# A nanobody against a coral glutathione S-transferase-like protein

The target, glutathione S-transferase-like isoform X1 from Scleractinia (possibly one domain of it): MIVDSTHDLRAKLIRIRFESDPDKKENLIKDFYDNELPARLGGYKAVLKDKDFLVGDKLTYADIALFELLNSFLADGEPVVPKELEKFPLLVEYYKRVLSVPQINDWVVNRDKCSLFP

The starting nanobody: QVQLQESGGGLVQPGGSLRLSCAASGSLDNVEFVGWYRQAPGKQREPVAISISEDELLYAEPVKGRFTISRDNAQNKVYLQMNSLKPEDTAVYYCWLLRYHSPSDSWGQGTQVTVSS

The site was largely helical. On one side, the target's Ala11, Ile14 and Phe18 formed a nonpolar strip bordered by His7, Arg10 and Arg15, facing the binder's CDR1 and CDR2 loops. On the other, its Ile64, Phe67, Ile104 and Trp107 lay near the acidic Glu68, facing CDR3.

Every structure and binding outcome here is a prediction from a modeled interface, and none was measured. Numbering runs sequentially along each chain, without an antibody scheme. All swaps were in the binder, and each design was made from and compared with the current lead, initially the starting nanobody.

## 1. Phe33→Leu + Ile50→Lys + Ser104→Pro

The calculation strongly disfavored this design, and no reliable binding pose emerged. Phe33 had rested against the target's His7, Arg10, Ala11 and Ile14, and Ile50 against its Ile14 and Phe18, while Ser104 only grazed the surface. Removing a ring and putting a charge on the nonpolar strip could both be costly, but without a pose this remained conjecture.

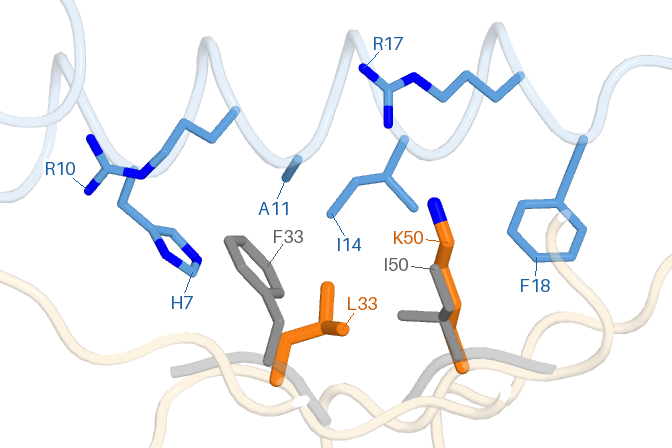
Phe33→Leu + Ile50→Lys laid onto the earlier pose near target His7, Ile14 and Phe18, with old side chains gray, new ones orange and target residues blue. The close-ups each come from a single predicted structure, whose polar contacts are dashed; only those that persist from model to model count as bonds in the text.

## 2. Ile50→Val + Tyr100→Trp + Ser102→Arg

These swaps were expected to make little difference, and the current lead stayed. Val50 kept isoleucine's contacts with target Ile14 and Phe18. Trp100 lay against target Val3 and His7, where tyrosine had only brushed His7. Arg102, like serine, hardly engaged the target, forming no salt bridge with its nearby Glu68.

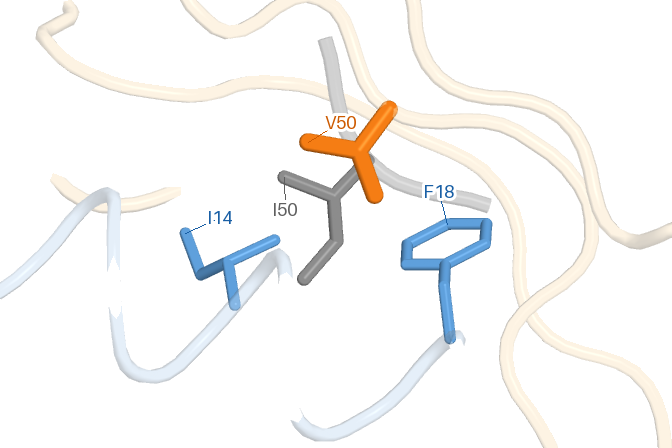
Ile50→Val beside target Ile14 and Phe18.

## 3. Leu98→Lys + Ser102→Leu

This pair was favored by the calculation and became the current lead. Leu98 had simply leaned on target Glu68, whereas Lys98 formed a salt bridge with it and also touched target Arg10. Leu102 settled against the target's Ile64, Glu68, Ile104 and Trp107, a patch serine had scarcely reached.

The pose shifted, and the binder's Tyr100 and Ser104 gained hydrogen bonds to target His7 and Glu68, respectively. Charge pairing and nonpolar burial may both have contributed.

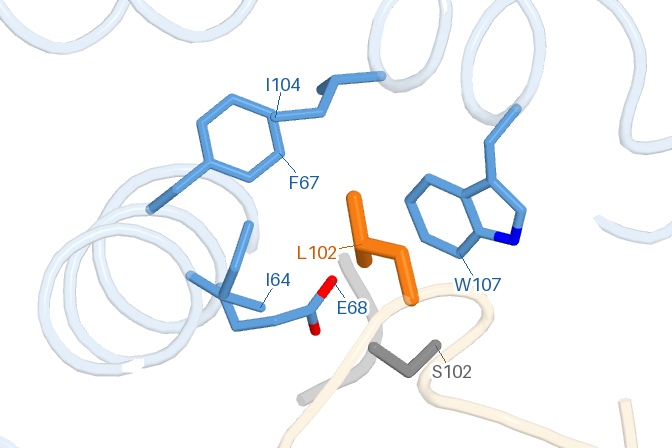
Ser102→Leu among target Ile64, Phe67, Glu68, Ile104 and Trp107.

## 4. Ser104→Thr + Ser106→Asp

The two swaps were expected to hurt. Ser104 had hydrogen-bonded to target Glu68, but Thr104 lay against target Arg111 instead. Position 106 had no lasting contact as either residue. The binder's Tyr100 also lost its hold on target Val3 and His7, suggesting a disturbance that spread along CDR3.

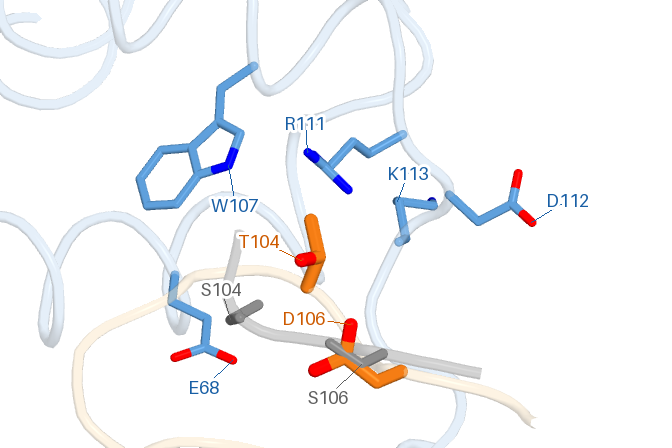
Ser104→Thr + Ser106→Asp near target Glu68, Trp107 and Arg111.

## 5. Phe33→His + Ile52→Pro + Leu58→Phe

This design was heavily disfavored by the calculation. The smaller, more polar His33 retained target Arg10 and Ile14 but lost His7 and Ala11. Pro52 also let go of target Ala11, though its backbone hydrogen-bonded to His7. Phe58 met the same residues as leucine had. The binder's Glu32 lost its hydrogen bond to target His7, so a poorer fit along that helix was a plausible cause.

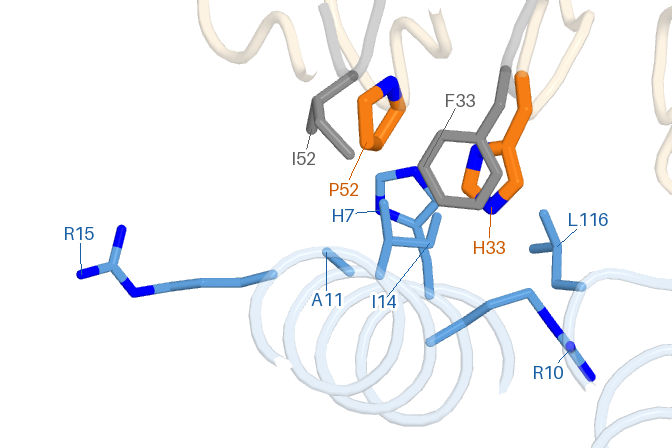
Phe33→His + Ile52→Pro near target His7, Arg10, Ala11 and Ile14.

## 6. Leu58→Ala + Lys98→Trp

A large loss of binding was expected from this pair. Leu58 had spanned target Ile14, Arg15 and Phe18, while alanine reached only Phe18. Trp98 touched target Arg10, Glu68 and Phe117, but its neutral ring could not replace lysine's salt bridge. The binder's Glu32 also lost its salt bridge to target Arg10. A new one between binder Arg45 and target Asp112 evidently did not compensate.

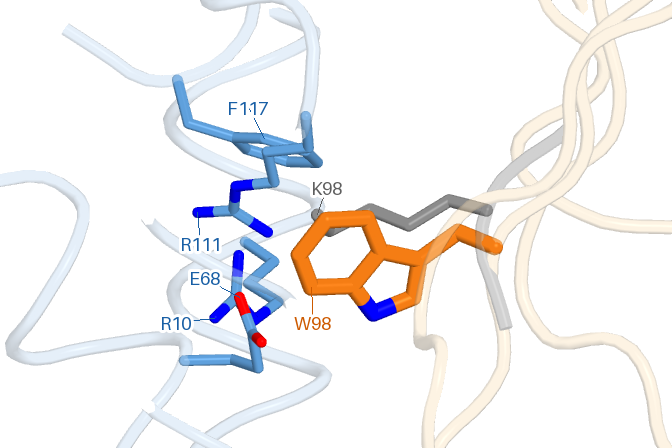
Lys98→Trp among target Arg10, Glu68 and Phe117.

## 7. Ile52→Glu + Ser104→Gly

The calculation disfavored these swaps. Glu52 traded nonpolar contact with target Ala11 and Ile14 for a hydrogen bond to His7 and a salt bridge to Arg15. Gly104 still hydrogen-bonded to target Glu68, now through its backbone. The new polar bonds may not have repaid the lost packing and the cost of stripping water from a carboxylate.

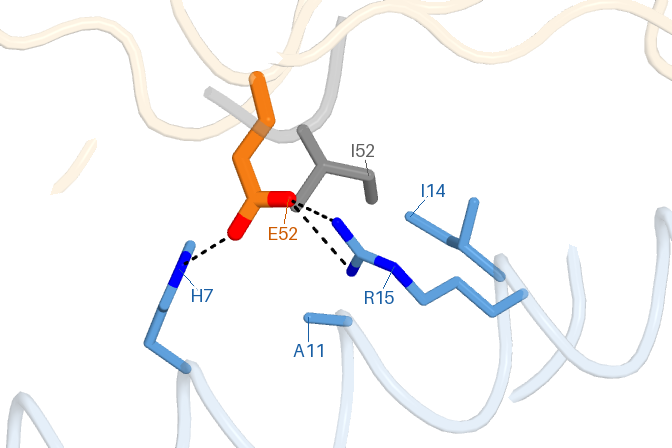
Ile52→Glu near target His7, Ala11, Ile14 and Arg15.

## 8. Ile52→Lys + Tyr59→Leu

This combination was expected to hurt badly. Lys52 kept target Ala11, lost Ile14 and brought a positive charge to a helix already carrying Arg10 and Arg15. Position 59 only skimmed target Phe18, before and after. The binder's Glu32 and Phe33 both came away from target His7, so the damage appeared to extend into CDR1.

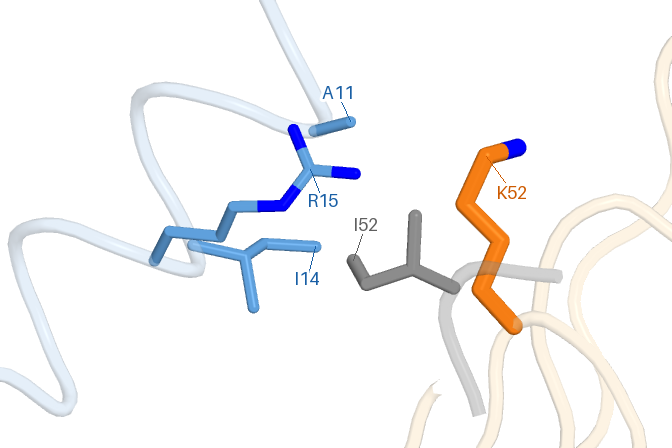
Ile52→Lys beside target Ala11, Ile14 and Arg15.

## 9. Ile52→Leu + Leu102→Ser

The design was disfavored by the calculation. Leu52 kept target Ile14 and exchanged Ala11 for Arg15. Restoring serine at 102 largely vacated the patch around target Ile64, Ile104 and Trp107, and the hydrogen bonds from the binder's Tyr100 and Ser104 disappeared. This was consistent with Leu102 steadying the loop, although the swap at 52 could have shared the cost.

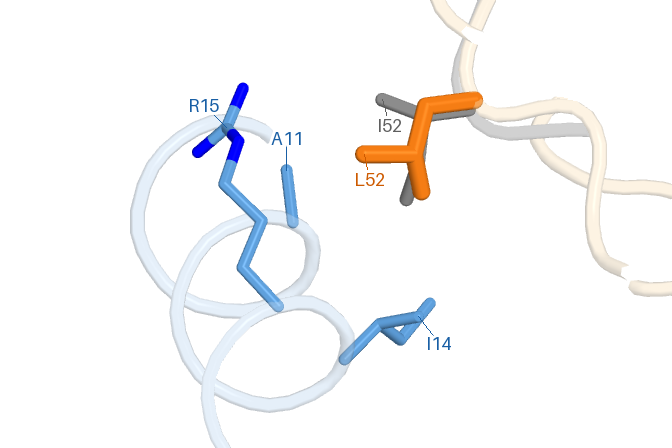
Ile52→Leu beside target Ala11, Ile14 and Arg15.

## 10. Leu58→Val + Tyr100→Phe

The calculation was about indifferent to this pair, leaving the current lead in place. Val58 retained only target Phe18. Phe100 stayed on target Val3 but, lacking a hydroxyl, lost the hydrogen bond to His7. Either those contacts were dispensable, or they were offset by framework gains: binder Arg45 paired with target Asp112, and binder Pro47 met target Leu116.

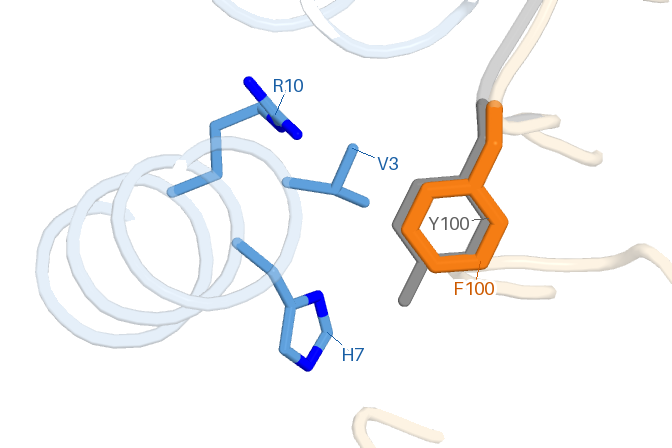
Tyr100→Phe near target Val3, His7 and Arg10.

## 11. Ile50→Leu + Glu56→Gln

Modest as they looked, these swaps were expected to hurt. Leucine, branched differently from isoleucine, kept target Phe18 but missed Ile14. Gln56 reduced the salt bridge with target Arg15 to a neutral hydrogen bond. Either loss could have accounted for the result.

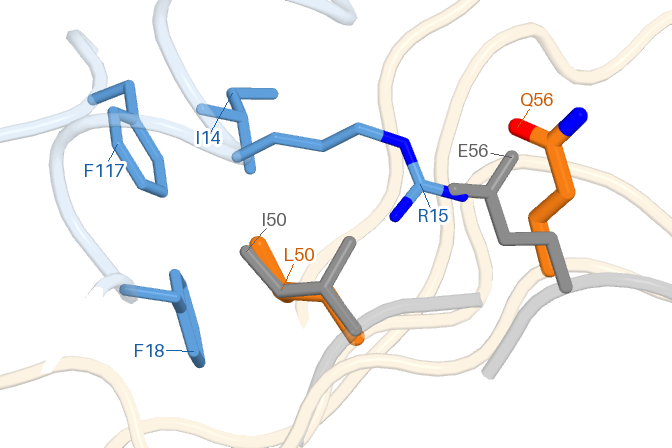
Ile50→Leu + Glu56→Gln near target Ile14, Arg15 and Phe18.

## 12. Glu56→Trp + His101→Tyr + Pro103→Tyr

The calculation disfavored this aromatic trio by a wide margin. Trp56 lay against target Ala11 and Arg15, giving up the salt bridge. Tyr101 kept histidine's contact with target Tyr61 and added Ile64 and a backbone hydrogen bond to Glu68. Tyr103 only glanced off target Trp107, on which proline had rested. The extra bulk seemed a poor exchange for charge pairing and close fit.

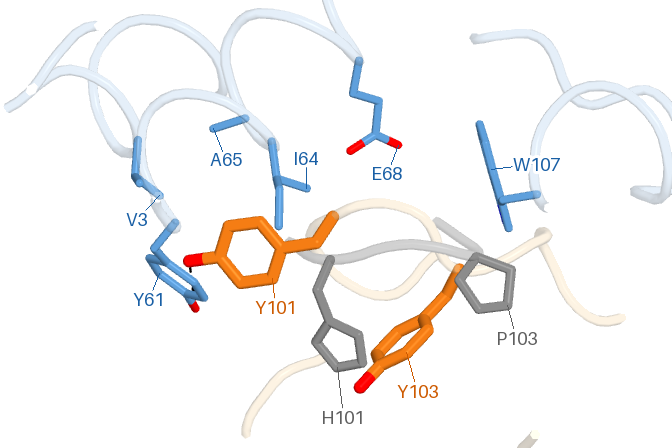
His101→Tyr + Pro103→Tyr near target Tyr61, Ile64, Glu68 and Trp107.

## 13. Glu32→Asp + Phe33→Tyr

Both swaps were conservative, yet together they were expected to hurt greatly. Asp32, one carbon shorter, still touched target His7 but lost the hydrogen bond to it and the salt bridge to Arg10. Tyr33 hydrogen-bonded to target His7 and the backbone of His7 and Ala11, while losing its packing on Ala11. CDR1 appeared sensitive to side-chain reach, polarity or both.

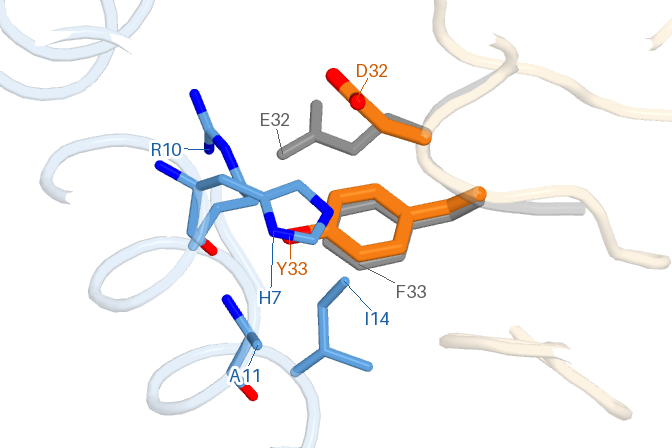
Glu32→Asp + Phe33→Tyr against target His7, Arg10, Ala11 and Ile14.

## 14. Glu56→Arg + Leu102→Lys + Pro103→Asp

These charged swaps were sharply disfavored by the calculation. Arg56 put a like charge beside target Arg15, where glutamate had made a salt bridge. Lys102 abandoned leucine's packing, making just a backbone hydrogen bond to target Trp107, which Asp103 hardly reached. The pose shifted, plausibly because of repulsion on one side and lost nonpolar contact on the other.

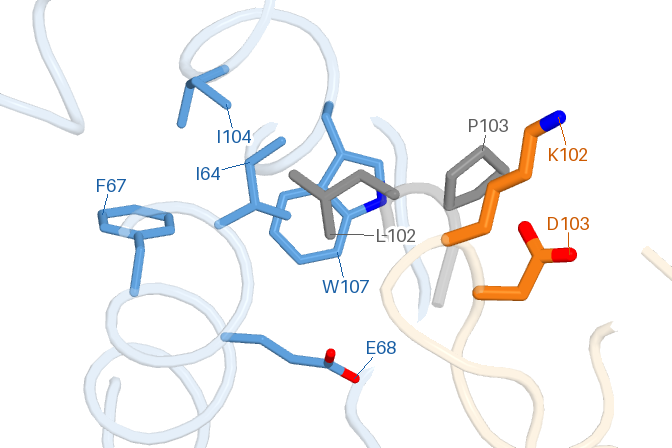
Leu102→Lys + Pro103→Asp near target Ile64, Glu68, Ile104 and Trp107.

## 15. Phe33→Leu + Ile50→Lys + Pro103→Gly

This design was expected to hurt binding severely, and the model found no dependable pose. Phe33 and Ile50 had covered the target's nonpolar strip, and Pro103 had rested on its Trp107. The swaps at 33 and 50 had met the same fate in design 1 with a different companion, which pointed to that pair without separating its members.

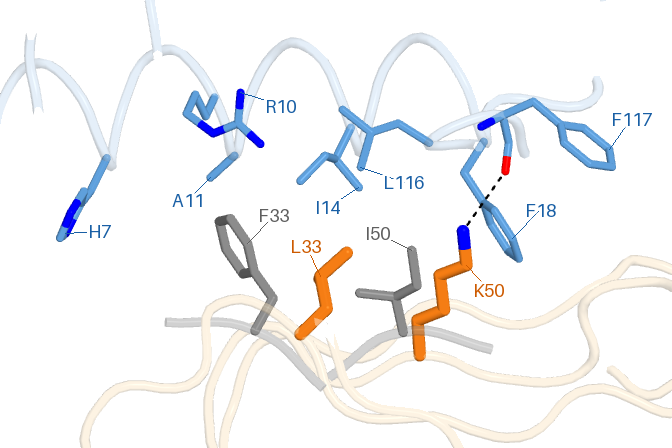
Phe33→Leu + Ile50→Lys near target His7, Arg10, Ile14 and Phe18.

## 16. Leu58→Phe + Leu102→Phe

The calculation disfavored the two larger rings. Phe58 kept leucine's partners, target Ile14, Arg15 and Phe18. Phe102 stayed on the nonpolar patch, exchanging target Glu68 for Gln103, and the binder's Glu61 slipped off target Ser20. These small differences did not clearly explain the outcome.

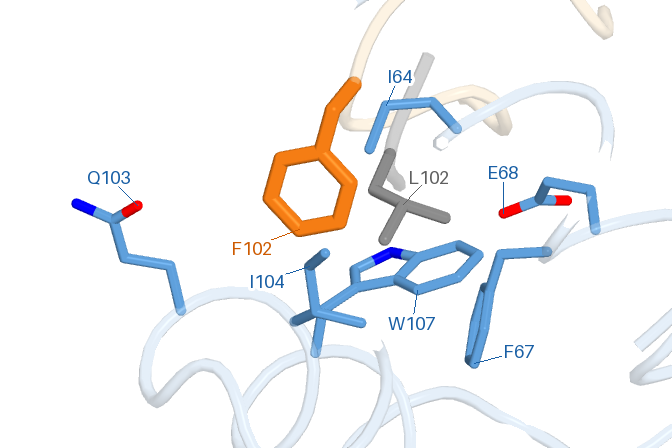
Leu102→Phe among target Ile64, Gln103, Ile104 and Trp107.

## 17. Phe33→Pro + Ile50→Val + Ile52→Val

Shrinking these side chains was strongly disfavored by the calculation. Pro33 held only target Ile14, Val52 held only Ala11, and the binder's Glu32 lost its bonds to target His7 and Arg10. Val50 preserved its contacts and had been tolerated in design 2, making positions 33 and 52 the likelier causes.

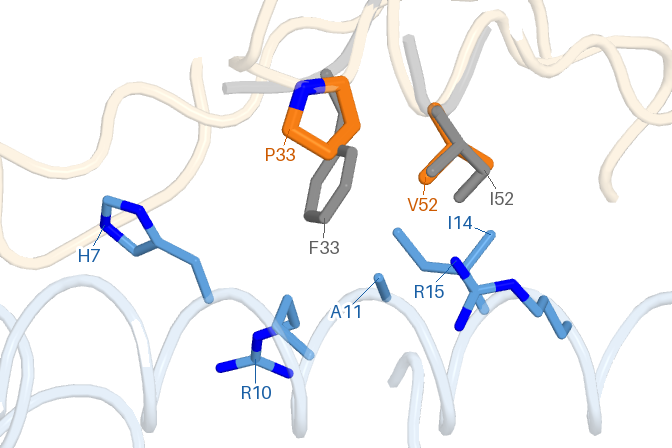
Phe33→Pro + Ile52→Val near target His7, Arg10, Ala11 and Ile14.

## 18. Leu58→Gln + Lys98→Phe + Pro103→Gly

The three swaps were expected to hurt. The polar Gln58 kept target Arg15 and Phe18 but lost Ile14. Phe98 reached target Cys114 and Leu116 at the price of the Glu68 salt bridge. Gly103 left target Trp107 and, with binder residues 101 and 102, hydrogen-bonded to target Glu68 through the backbone. Those bonds apparently could not make up for the lost charge pair and packing.

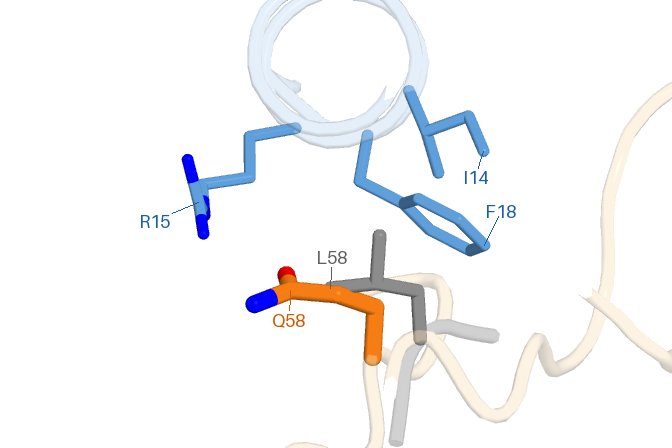
Leu58→Gln beside target Ile14, Arg15 and Phe18.

## 19. Ile50→Phe + Pro103→Ile + Ser104→Gly

The calculation favored this design, which became the current lead. Phe50 kept target Ile14 and Phe18 and extended to Leu116. Where proline had rested on target Trp107 alone, Ile103 also engaged Ile64, Phe67, Glu68 and Ile104, taking over the patch as the binder's Leu102 withdrew. Gly104 preserved a hydrogen bond to target Glu68 through its backbone and may have let the loop adjust. Fuller nonpolar packing was a likely explanation, though no swap was tested alone.

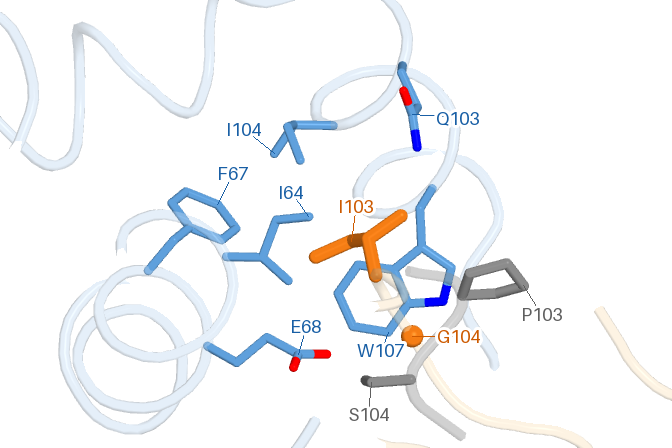
Pro103→Ile + Ser104→Gly among target Ile64, Phe67, Glu68, Ile104 and Trp107.

## What the target wants from a binder

Design 19 was the best overall, carrying Ile50→Phe + Leu98→Lys + Ser102→Leu + Pro103→Ile + Ser104→Gly. The calculation favored it far above the starting nanobody and modeled its interface with confidence.

Its sequence: QVQLQESGGGLVQPGGSLRLSCAASGSLDNVEFVGWYRQAPGKQREPVAFSISEDELLYAEPVKGRFTISRDNAQNKVYLQMNSLKPEDTAVYYCWLKRYHLIGDSWGQGTQVTVSS

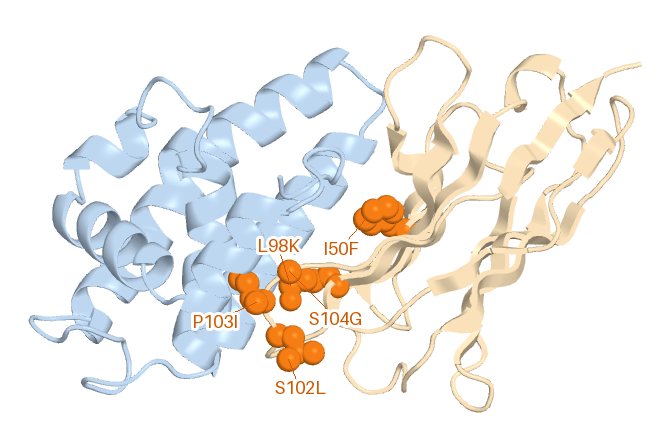
The final complex, with the target pale blue, the binder pale orange and side chains that differ from the start as orange spheres.

The predictions favored covering two nonpolar patches. The target's Ala11, Ile14 and Phe18 were best served by the binder's Phe33, Phe50, Ile52 and Leu58. Every design that replaced Phe33 or Ile52 was disfavored, though always with other swaps present, while valine was tolerated at 50 and 58. The patch around target Ile64, Phe67, Ile104 and Trp107 suited a branched aliphatic side chain from CDR3, supplied first by Leu102 and finally by Ile103.

Around these patches, the predictions favored complementary charges: binder Glu32 against target Arg10, binder Glu56 against target Arg15, and binder Lys98 against target Glu68. That lysine was accommodated despite lying near target Arg10.

The choices to avoid, as inferred from combined swaps, were charges on either nonpolar patch, a shorter acid at binder position 32, a neutral or positive residue at 56, and an aromatic replacement for Lys98. Extra hydrogen bonds or bulk generally did not rescue predicted binding once close packing or an established salt bridge had been given up.